The binder covers a patch on a Rieske domain-containing protein from Thioflexithrix psekupsensis. The patch is mostly loop, presenting tyrosine, phenylalanine, histidine, proline and leucine side chains, bordered by a helical glutamate and leucine and a lysine on a strand.

Target sequence: MTQLDTDWLPLAELYQIPEQGCLFILVNDDLLLVGREGENVHCFEAKCPHLGYSLELGQVNGDSITCPFHKYRFSLKDGHCRNAICDNLTRYEVKIENQHAFVKFNR

The starting binder is a helical miniprotein of 88 residues: SDKKRKKYIRILRKLIRRLKRFMKTTKLSPRDERKARAMIKIAEKFEKKLLTTPNFKDIEKDIEIEVKELEELVDEFIKRVERDLANQ

A model of the two together, with the target as the first chain:
Amino acid sequence: MTQLDTDWLPLAELYQIPEQGCLFILVNDDLLLVGREGENVHCFEAKCPHLGYSLELGQVNGDSITCPFHKYRFSLKDGHCRNAICDNLTRYEVKIENQHAFVKFNR
Amino acid sequence: SDKKRKKYIRILRKLIRRLKRFMKTTKLSPRDERKARAMIKIAEKFEKKLLTTPNFKDIEKDIEIEVKELEELVDEFIKRVERDLANQ
């Protein structure tokens, strides 16, 4: 039986993850947004923390994403809100094994 | 006012029906289907806020902006998908 760490779920192969902008991936009914800088992968819940709206509807500009409702803007590198006093995006821990990214789900 | 609350509920229900009908009659990519479903969920969330908030004045400014933004998103989404299909 092949066993990943019990809390680690497959996310994507490294080549599928963009270095500009982000990739949206559905994992266990949660939409995640994923990007990378070289072999460093970062992963956030694709959910605006203000009212919970889907960031898949948002506008990506370089290394930021803007929610279409109330125009909150978040860094795709660290998940911090840049233009208001607002909670940061929920960040997930990621690991890379054999050119595959995995996300830790029990945080 | 109760009249404006009912107006926004009607708009949201119309947007939900429009999106569901579009999804039924149009072959959507998995990504576009996900976007349509997300907009439906947002419309349902706005409707729930309207149905469960006792004093409409407390949410009036926000809901007015949010419904307008949602209407624009739905319109832009449908137009884009129709344009994409016309170019196939």

Its second helix lies across the target's Leu51, Tyr53, Glu56, Leu57 and Phe69, while its third meets Pro68, Phe69 and His70. Every structure and every effect on binding described here comes from computer prediction, not measurement. Each mutant makes substitutions in the running best binder and is compared with it.

## Mutant 1: position 46

Phenylalanine 46, packed from the second helix against the target's Tyr53 and Phe69, changes to isoleucine. The mutant is predicted to bind better and becomes the running best. Ile46 only grazes Tyr53, but the binder's Glu66 now reaches Phe69, and its Glu69 gains contact with Pro68 and a salt bridge to Lys71. Removing the ring may let the third helix settle closer to the target.

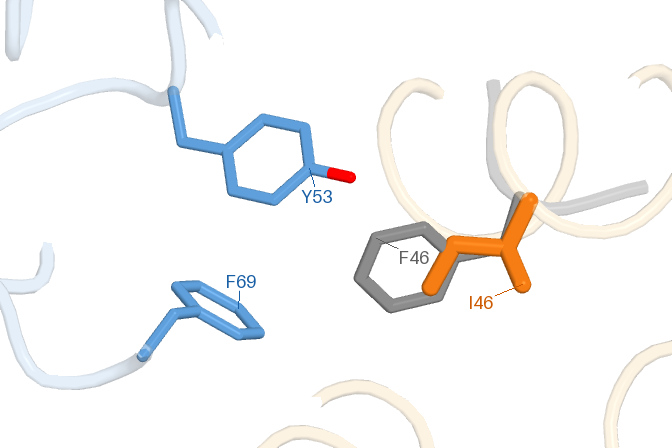
Phenylalanine 46 to isoleucine near target Tyr53 and Phe69, with the old side chain gray, the new one orange and target residues blue. In every panel, a dashed line is a polar contact in that particular model; the description keeps to bonds found in a majority of the models.

## Mutant 2: positions 12, 42 and 49

The substitutions are leucine 12 to alanine, isoleucine 42 to valine and lysine 49 to arginine. Only Ile42 has steady target contacts, with Tyr53 and Phe69. Predicted affinity increases, and all three are carried forward.

Val42 keeps both contacts, and Ala12 makes none. Arg49 packs on the target's Leu51 and hydrogen-bonds to Tyr53. The binder's Lys45 also gains Tyr53, while Glu69 loses Pro68. Arginine's long, hydrogen-bonding side chain is a plausible source of the gain, though it is not tested alone.

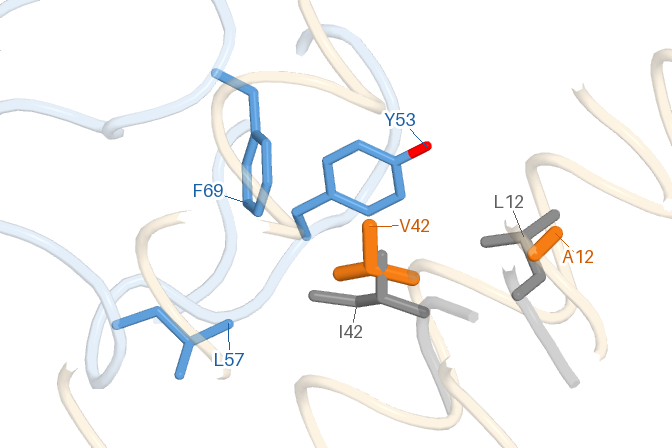
Isoleucine 42 to valine and leucine 12 to alanine, with target Tyr53, Leu57 and Phe69.

## Mutant 3: positions 31, 38 and 66

Arginine 31, which brushes the target's Glu56, changes to valine, and alanine 38, against Leu57, to isoleucine. Glutamate 66 to serine replaces a residue that hydrogen-bonds to Tyr53 and His70 and packs on both and on Phe69. This mutant comes out far behind in the prediction.

Val31 makes no steady contact, and Ser66 retains only Tyr53, although the binder's Asp62 gains a backbone hydrogen bond with His70. Ile38 spreads over Ser54, Glu56 and Leu57, while the binder's Lys35 loses its contacts and Lys45 its bond to Leu51. Serine may be too short, or isoleucine may wedge the helix away.

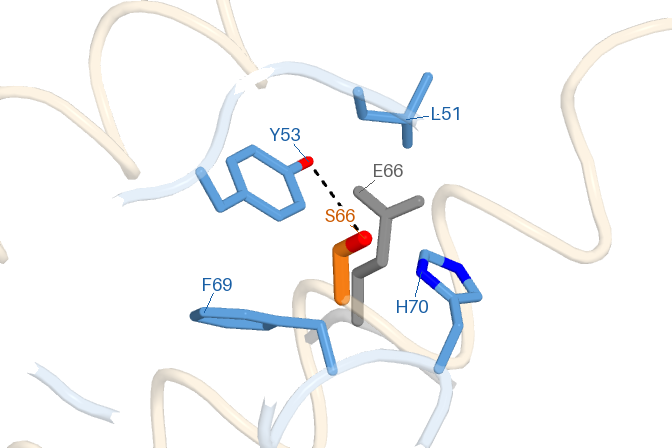
Glutamate 66 to serine, with target Leu51, Tyr53, Phe69 and His70.

## Mutant 4: positions 46, 69 and 73

Isoleucine 46, grazing the target's Tyr53, changes to leucine. Glutamate 69, which packs on Phe69 and pairs with Lys71, changes to arginine, and leucine 73, on Pro68 and Phe69, to phenylalanine. The calculation strongly disfavors the combination.

Leu46 still grazes Tyr53, while Phe73 trades Phe69 for Leu57. Arg69 packs on Phe69 and Lys71 and hydrogen-bonds to the Phe69 backbone, but replacing a salt bridge with neighboring positive charges probably carries a cost.

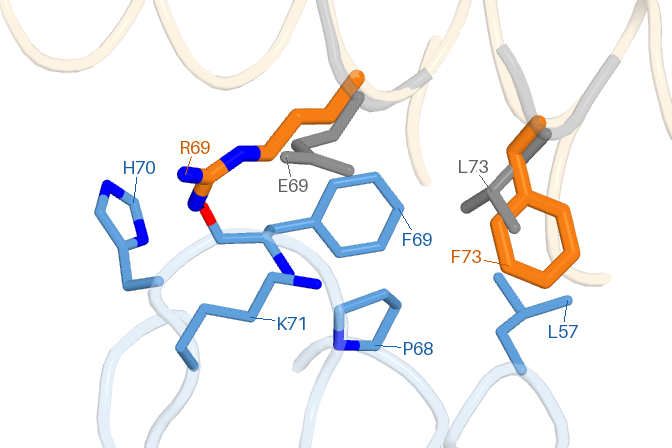
Glutamate 69 to arginine and leucine 73 to phenylalanine, with target Leu57, Pro68, Phe69, His70 and Lys71.

## Mutant 5: positions 39, 45 and 66

This mutant combines methionine 39 to glutamine, lysine 45 to leucine and glutamate 66 to aspartate. Met39 rests on the target's Leu57, Lys45 touches Tyr53 and hydrogen-bonds to the Leu51 backbone, and Glu66 spans Tyr53, Phe69 and His70. It is a much poorer predicted binder.

Gln39 still meets Leu57, and Leu45 packs on Tyr53 without a hydrogen bond. Asp66 keeps its hydrogen bonds but stops packing on His70. The binder's Lys35 loses Leu57, and Glu69 regains Pro68. Several modest losses may add up.

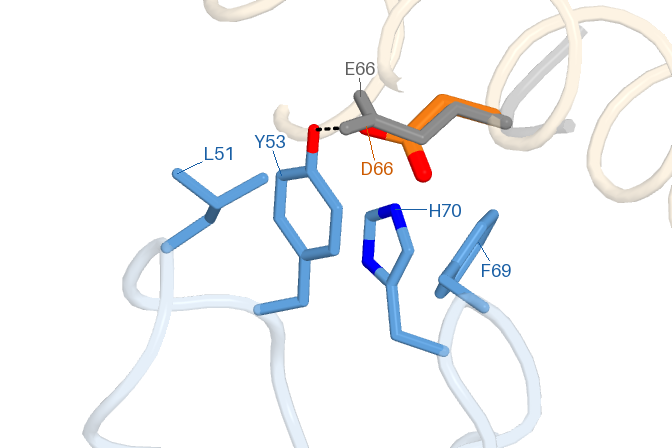
Glutamate 66 to aspartate, with target Leu51, Tyr53, Phe69 and His70.

## Mutant 6: positions 16, 35 and 45

Isoleucine 16, without steady target contact, changes to arginine. Lysine 35, on the target's Glu56 and Leu57, changes to leucine, and lysine 45, on Leu51 and Tyr53, to serine. The mutant comes out ahead in the prediction and is the new running best.

Arg16 stays out of the interface, and Leu35 touches only Glu56. Ser45 gives up Leu51 but both packs on Tyr53 and hydrogen-bonds to it. A short polar group may suit the tyrosine's hydroxyl, although the credit cannot be divided among the substitutions.

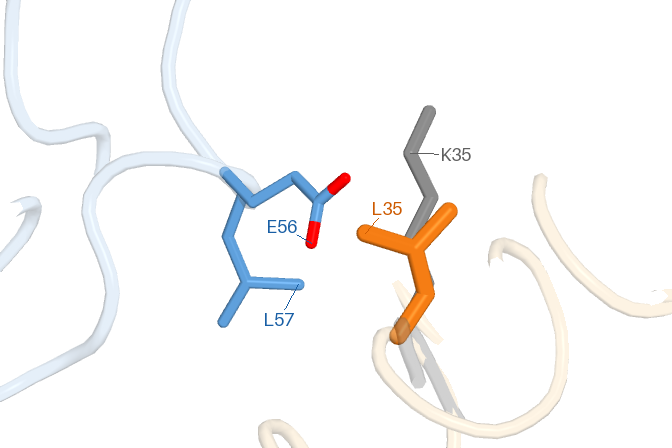
Lysine 35 to leucine, with target Glu56 and Leu57.

## Mutant 7: position 45

Serine 45, a hydrogen-bonding partner of the target's Tyr53, changes to asparagine. Predicted affinity is essentially unchanged, so serine stays. Asn45 makes the same packing contact and hydrogen bond, suggesting that either small polar side chain serves.

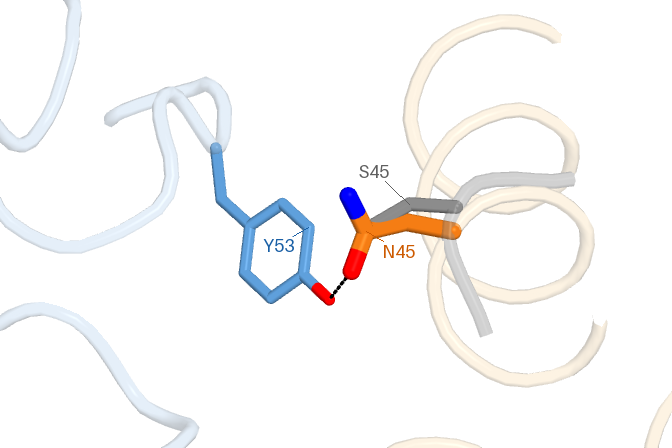
Serine 45 to asparagine, with target Tyr53.

## Mutant 8: positions 35, 46 and 65

Leucine 35, against the target's Glu56, changes to glutamate. Isoleucine 46 to valine and isoleucine 65 to methionine alter residues that lightly touch Tyr53 and the Phe69–His70 pair, respectively. The mutant is predicted to bind worse.

Glu35 shifts to Leu57, perhaps repelled by Glu56. Val46 still grazes Tyr53, Met65 packs on His70, and the binder's Glu69 reaches Pro68, but the added contacts do not compensate.

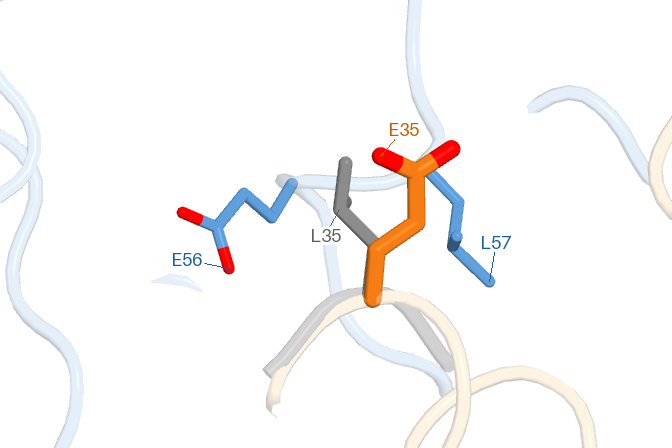
Leucine 35 to glutamate, with target Glu56 and Leu57.

## Mutant 9: position 70

Leucine 70, packed on the target's Phe69, changes to isoleucine. The calculation rates the two about equally, and leucine is retained. Ile70 keeps the contact and the binder's Glu69 picks up Pro68, so the exact branching seems to matter little.

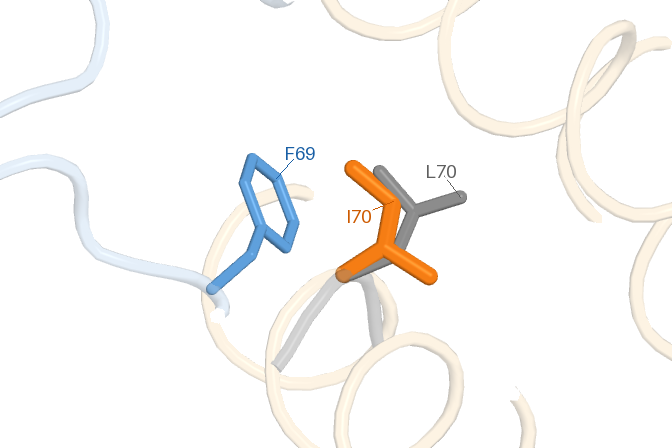
Leucine 70 to isoleucine, with target Phe69.

## Mutant 10: positions 65, 69 and 70

The substitutions are isoleucine 65 to valine, glutamate 69 to glutamine and leucine 70 to aspartate. All three original residues touch the target's Phe69, Ile65 only lightly; Ile65 also skims His70, and Glu69 pairs with Lys71. Predicted affinity decreases sharply, and no reliable bound arrangement emerges. Neutral glutamine cannot form the salt bridge, and aspartate would put a charge against an aromatic ring, so either could contribute.

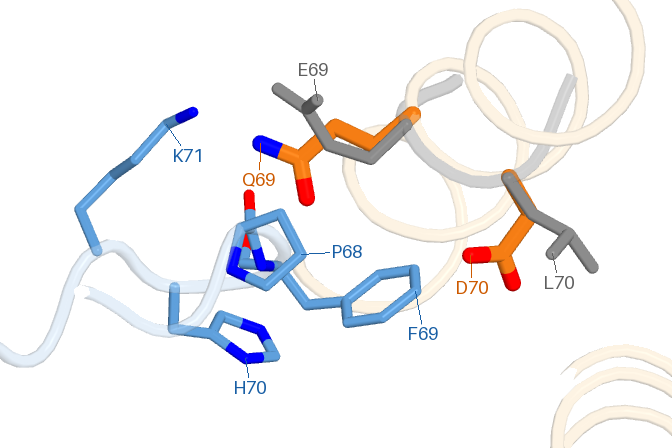
Glutamate 69 to glutamine and leucine 70 to aspartate, overlaid on the earlier pose, with target Pro68, Phe69, His70 and Lys71.

## Mutant 11: positions 35, 42 and 69

Leucine 35, on the target's Glu56, changes to methionine, and valine 42, on Tyr53 and Phe69, to leucine. Glutamate 69 to aspartate shortens the partner of Phe69 and Lys71. The mutant is predicted to bind far worse, and its placement is too uncertain to assign contacts. Leucine might crowd the aromatic pair, but these conservative changes offer no clear explanation.

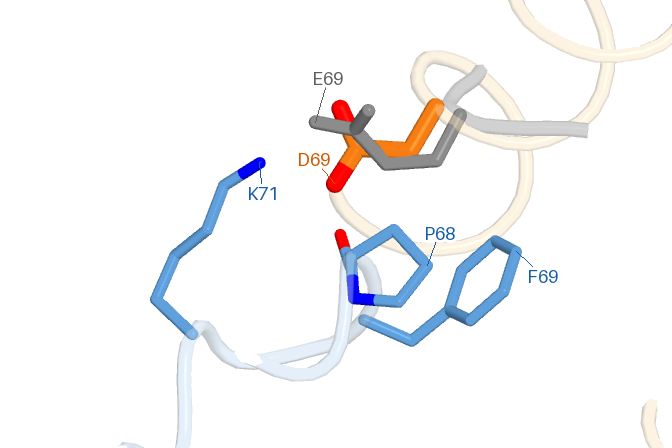
Glutamate 69 to aspartate, with target Pro68, Phe69 and Lys71.

## Mutant 12: positions 34, 45 and 46

Arginine 34, which packs on the target's Leu31 and forms a salt bridge with Glu56, changes to tyrosine. Serine 45, hydrogen-bonded to Tyr53, changes to leucine, and isoleucine 46, grazing that ring, returns to phenylalanine. The result falls far behind in the prediction, with no dependable docking. It removes two polar partners and reverses the favored substitution of mutant 1, and these costs may compound.

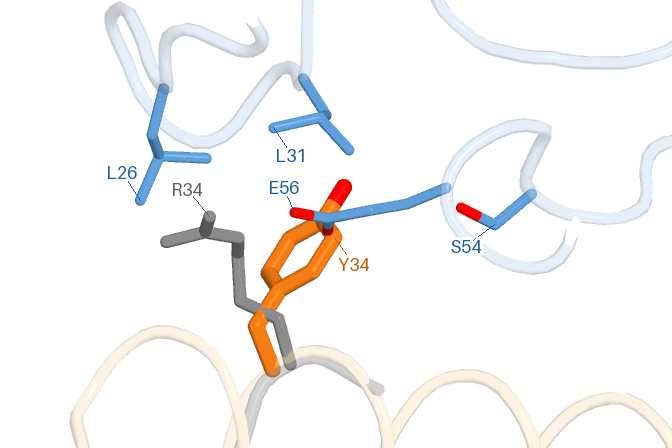
Arginine 34 to tyrosine, overlaid on the earlier pose, with target Leu26, Leu31, Ser54 and Glu56.

## Mutant 13: positions 34, 39 and 66

Arginine 34 to tyrosine again replaces the partner of the target's Leu31 and Glu56. Methionine 39, on Leu57, changes to leucine, and glutamate 66, hydrogen-bonded to Tyr53 and packed on it, Phe69 and His70, to arginine. The calculation heavily disfavors this mutant and cannot place it with confidence. Losing the salt bridge at 34 and introducing a long positive side chain at 66 are both plausible causes.

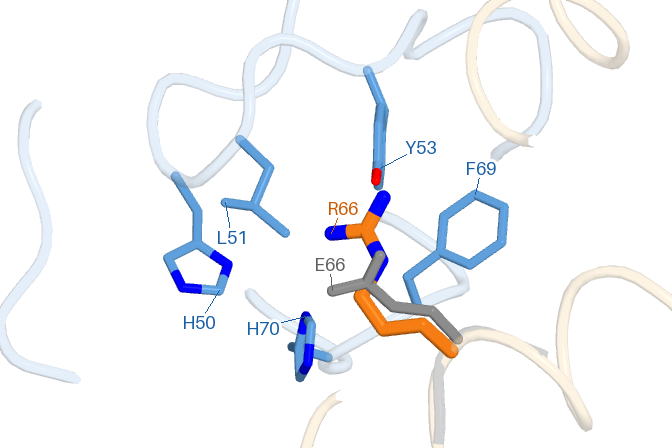
Glutamate 66 to arginine, overlaid on the earlier pose, with target His50, Leu51, Tyr53, Phe69 and His70.

## Mutant 14: position 70

Leucine 70, against the target's Phe69, now changes to valine. Predicted binding holds about level, and the running best stands. Val70 scarcely reaches the ring, suggesting that close packing here is dispensable with a nonpolar replacement.

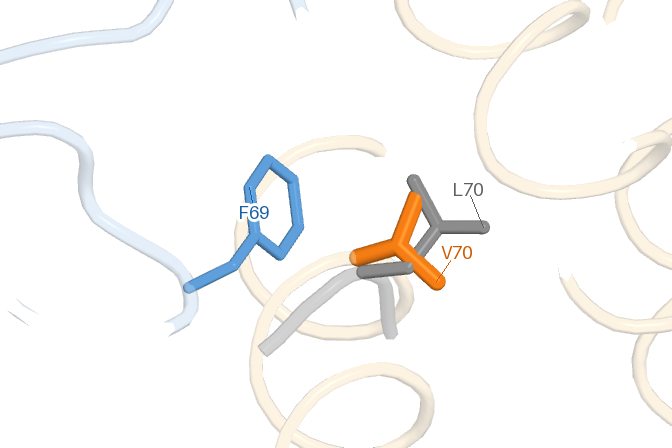
Leucine 70 to valine, with target Phe69.

## Mutant 15: positions 30, 41 and 69

Proline 30 to alanine and lysine 41 to glutamate alter residues without steady target contacts. Glutamate 69, partner of the target's Phe69 and Lys71, changes to aspartate. The mutant is a poorer predicted binder. Asp69 preserves both the packing and the salt bridge, and the other two remain out of contact, so the contacts do not explain the decline.

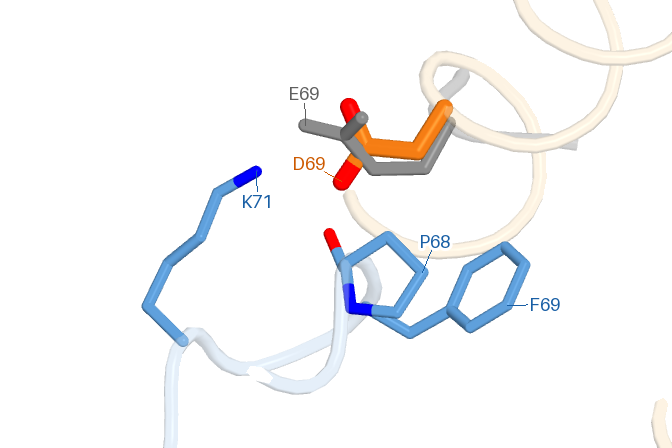
Glutamate 69 to aspartate, with target Pro68, Phe69 and Lys71.

## Mutant 16: position 73

Leucine 73, on the target's Pro68 and Phe69, changes to phenylalanine, this time alone. Predicted affinity decreases. Phe73 keeps Pro68 and reaches Leu57, but both it and the binder's Leu70 lose Phe69. The larger ring appears to disturb the packing around that residue, and may account for part of the decline in mutant 4.

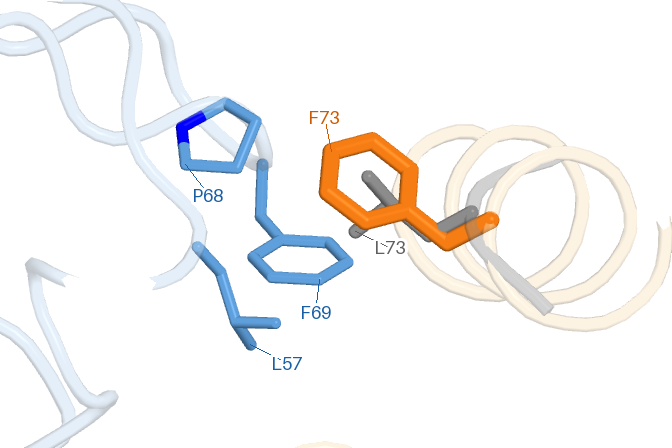
Leucine 73 to phenylalanine, with target Leu57, Pro68 and Phe69.

## Mutant 17: positions 31, 69 and 73

Arginine 31 and glutamate 69, which form salt bridges with the target's Glu56 and Lys71, change to histidine and tyrosine, respectively. Leucine 73, on Pro68 and Phe69, again changes to phenylalanine. The mutant comes out far behind in the prediction.

His31 packs on Glu56 and hydrogen-bonds to it, and Tyr69 packs on Phe69 and Lys71. Phe73 keeps leucine's contacts here, but the binder's Leu70 loses Phe69. The missing salt bridges probably add to the cost of Phe73.

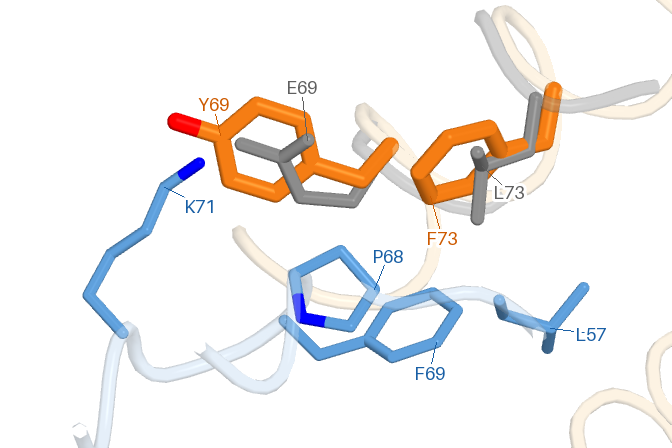
Glutamate 69 to tyrosine and leucine 73 to phenylalanine, with target Leu57, Pro68, Phe69 and Lys71.

## Mutant 18: positions 35, 62 and 70

Leucine 35, on the target's Glu56, changes to alanine; aspartate 62, brushing His70, to glutamate; and leucine 70, on Phe69, to aspartate. Predicted binding is far worse, and the calculation finds no convincing complex. Asp70 is shared with mutant 10, which makes a charge beside Phe69 a suspect, though it is never isolated.

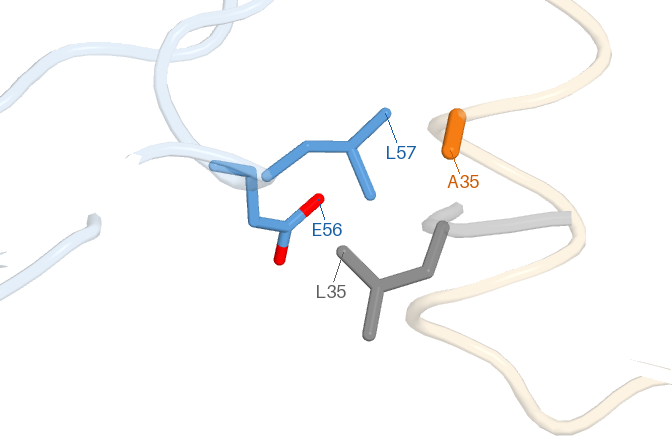
Leucine 35 to alanine, with target Glu56 and Leu57.

## What the target favors

The best design overall is mutant 6, which also carries the substitutions of mutants 1 and 2. It is a far better predicted binder than the start, with a confidently modelled interface.

Final sequence: SDKKRKKYIRIARKLRRRLKRFMKTTKLSPRDERLARAMIKVAESIEKRLLTTPNFKDIEKDIEIEVKELEELVDEFIKRVERDLANQ

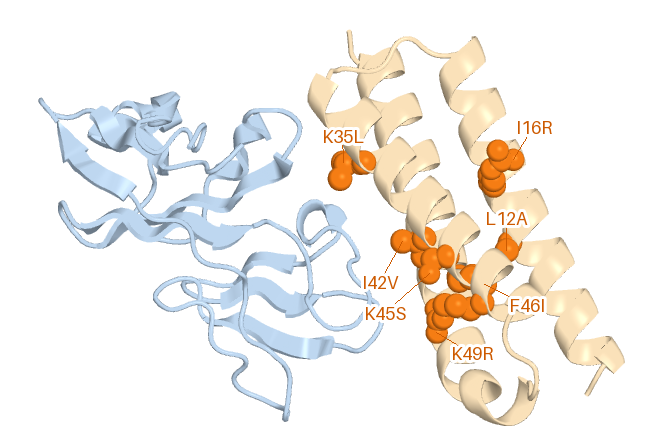
The final complex, with the target pale blue, the binder pale orange and side chains that differ from the start as orange spheres.

The predictions favor modest aliphatic side chains around the target's Tyr53, Pro68 and Phe69: the binder's Val42, Ile46 and Leu73, with leucine, isoleucine or valine at 70. They also favor designs that give Tyr53 hydrogen-bonding partners, namely serine or asparagine at 45, Arg49, and Glu66, which also reaches Phe69 and His70.

At the edges, the favored design pairs Arg31 and Arg34 with the target's Glu56, and Glu69 with its Lys71. Leu35 packs on Glu56, while Ala38 and Met39 cover Leu57.

The clearest things to avoid are phenylalanine at 46 or 73, each disfavored against an aliphatic residue in a single substitution. The predictions also argue against acidic residues at 35 or 70, leucine at 45, and replacing Arg34, Glu66 or Glu69, although that evidence comes only from combined substitutions.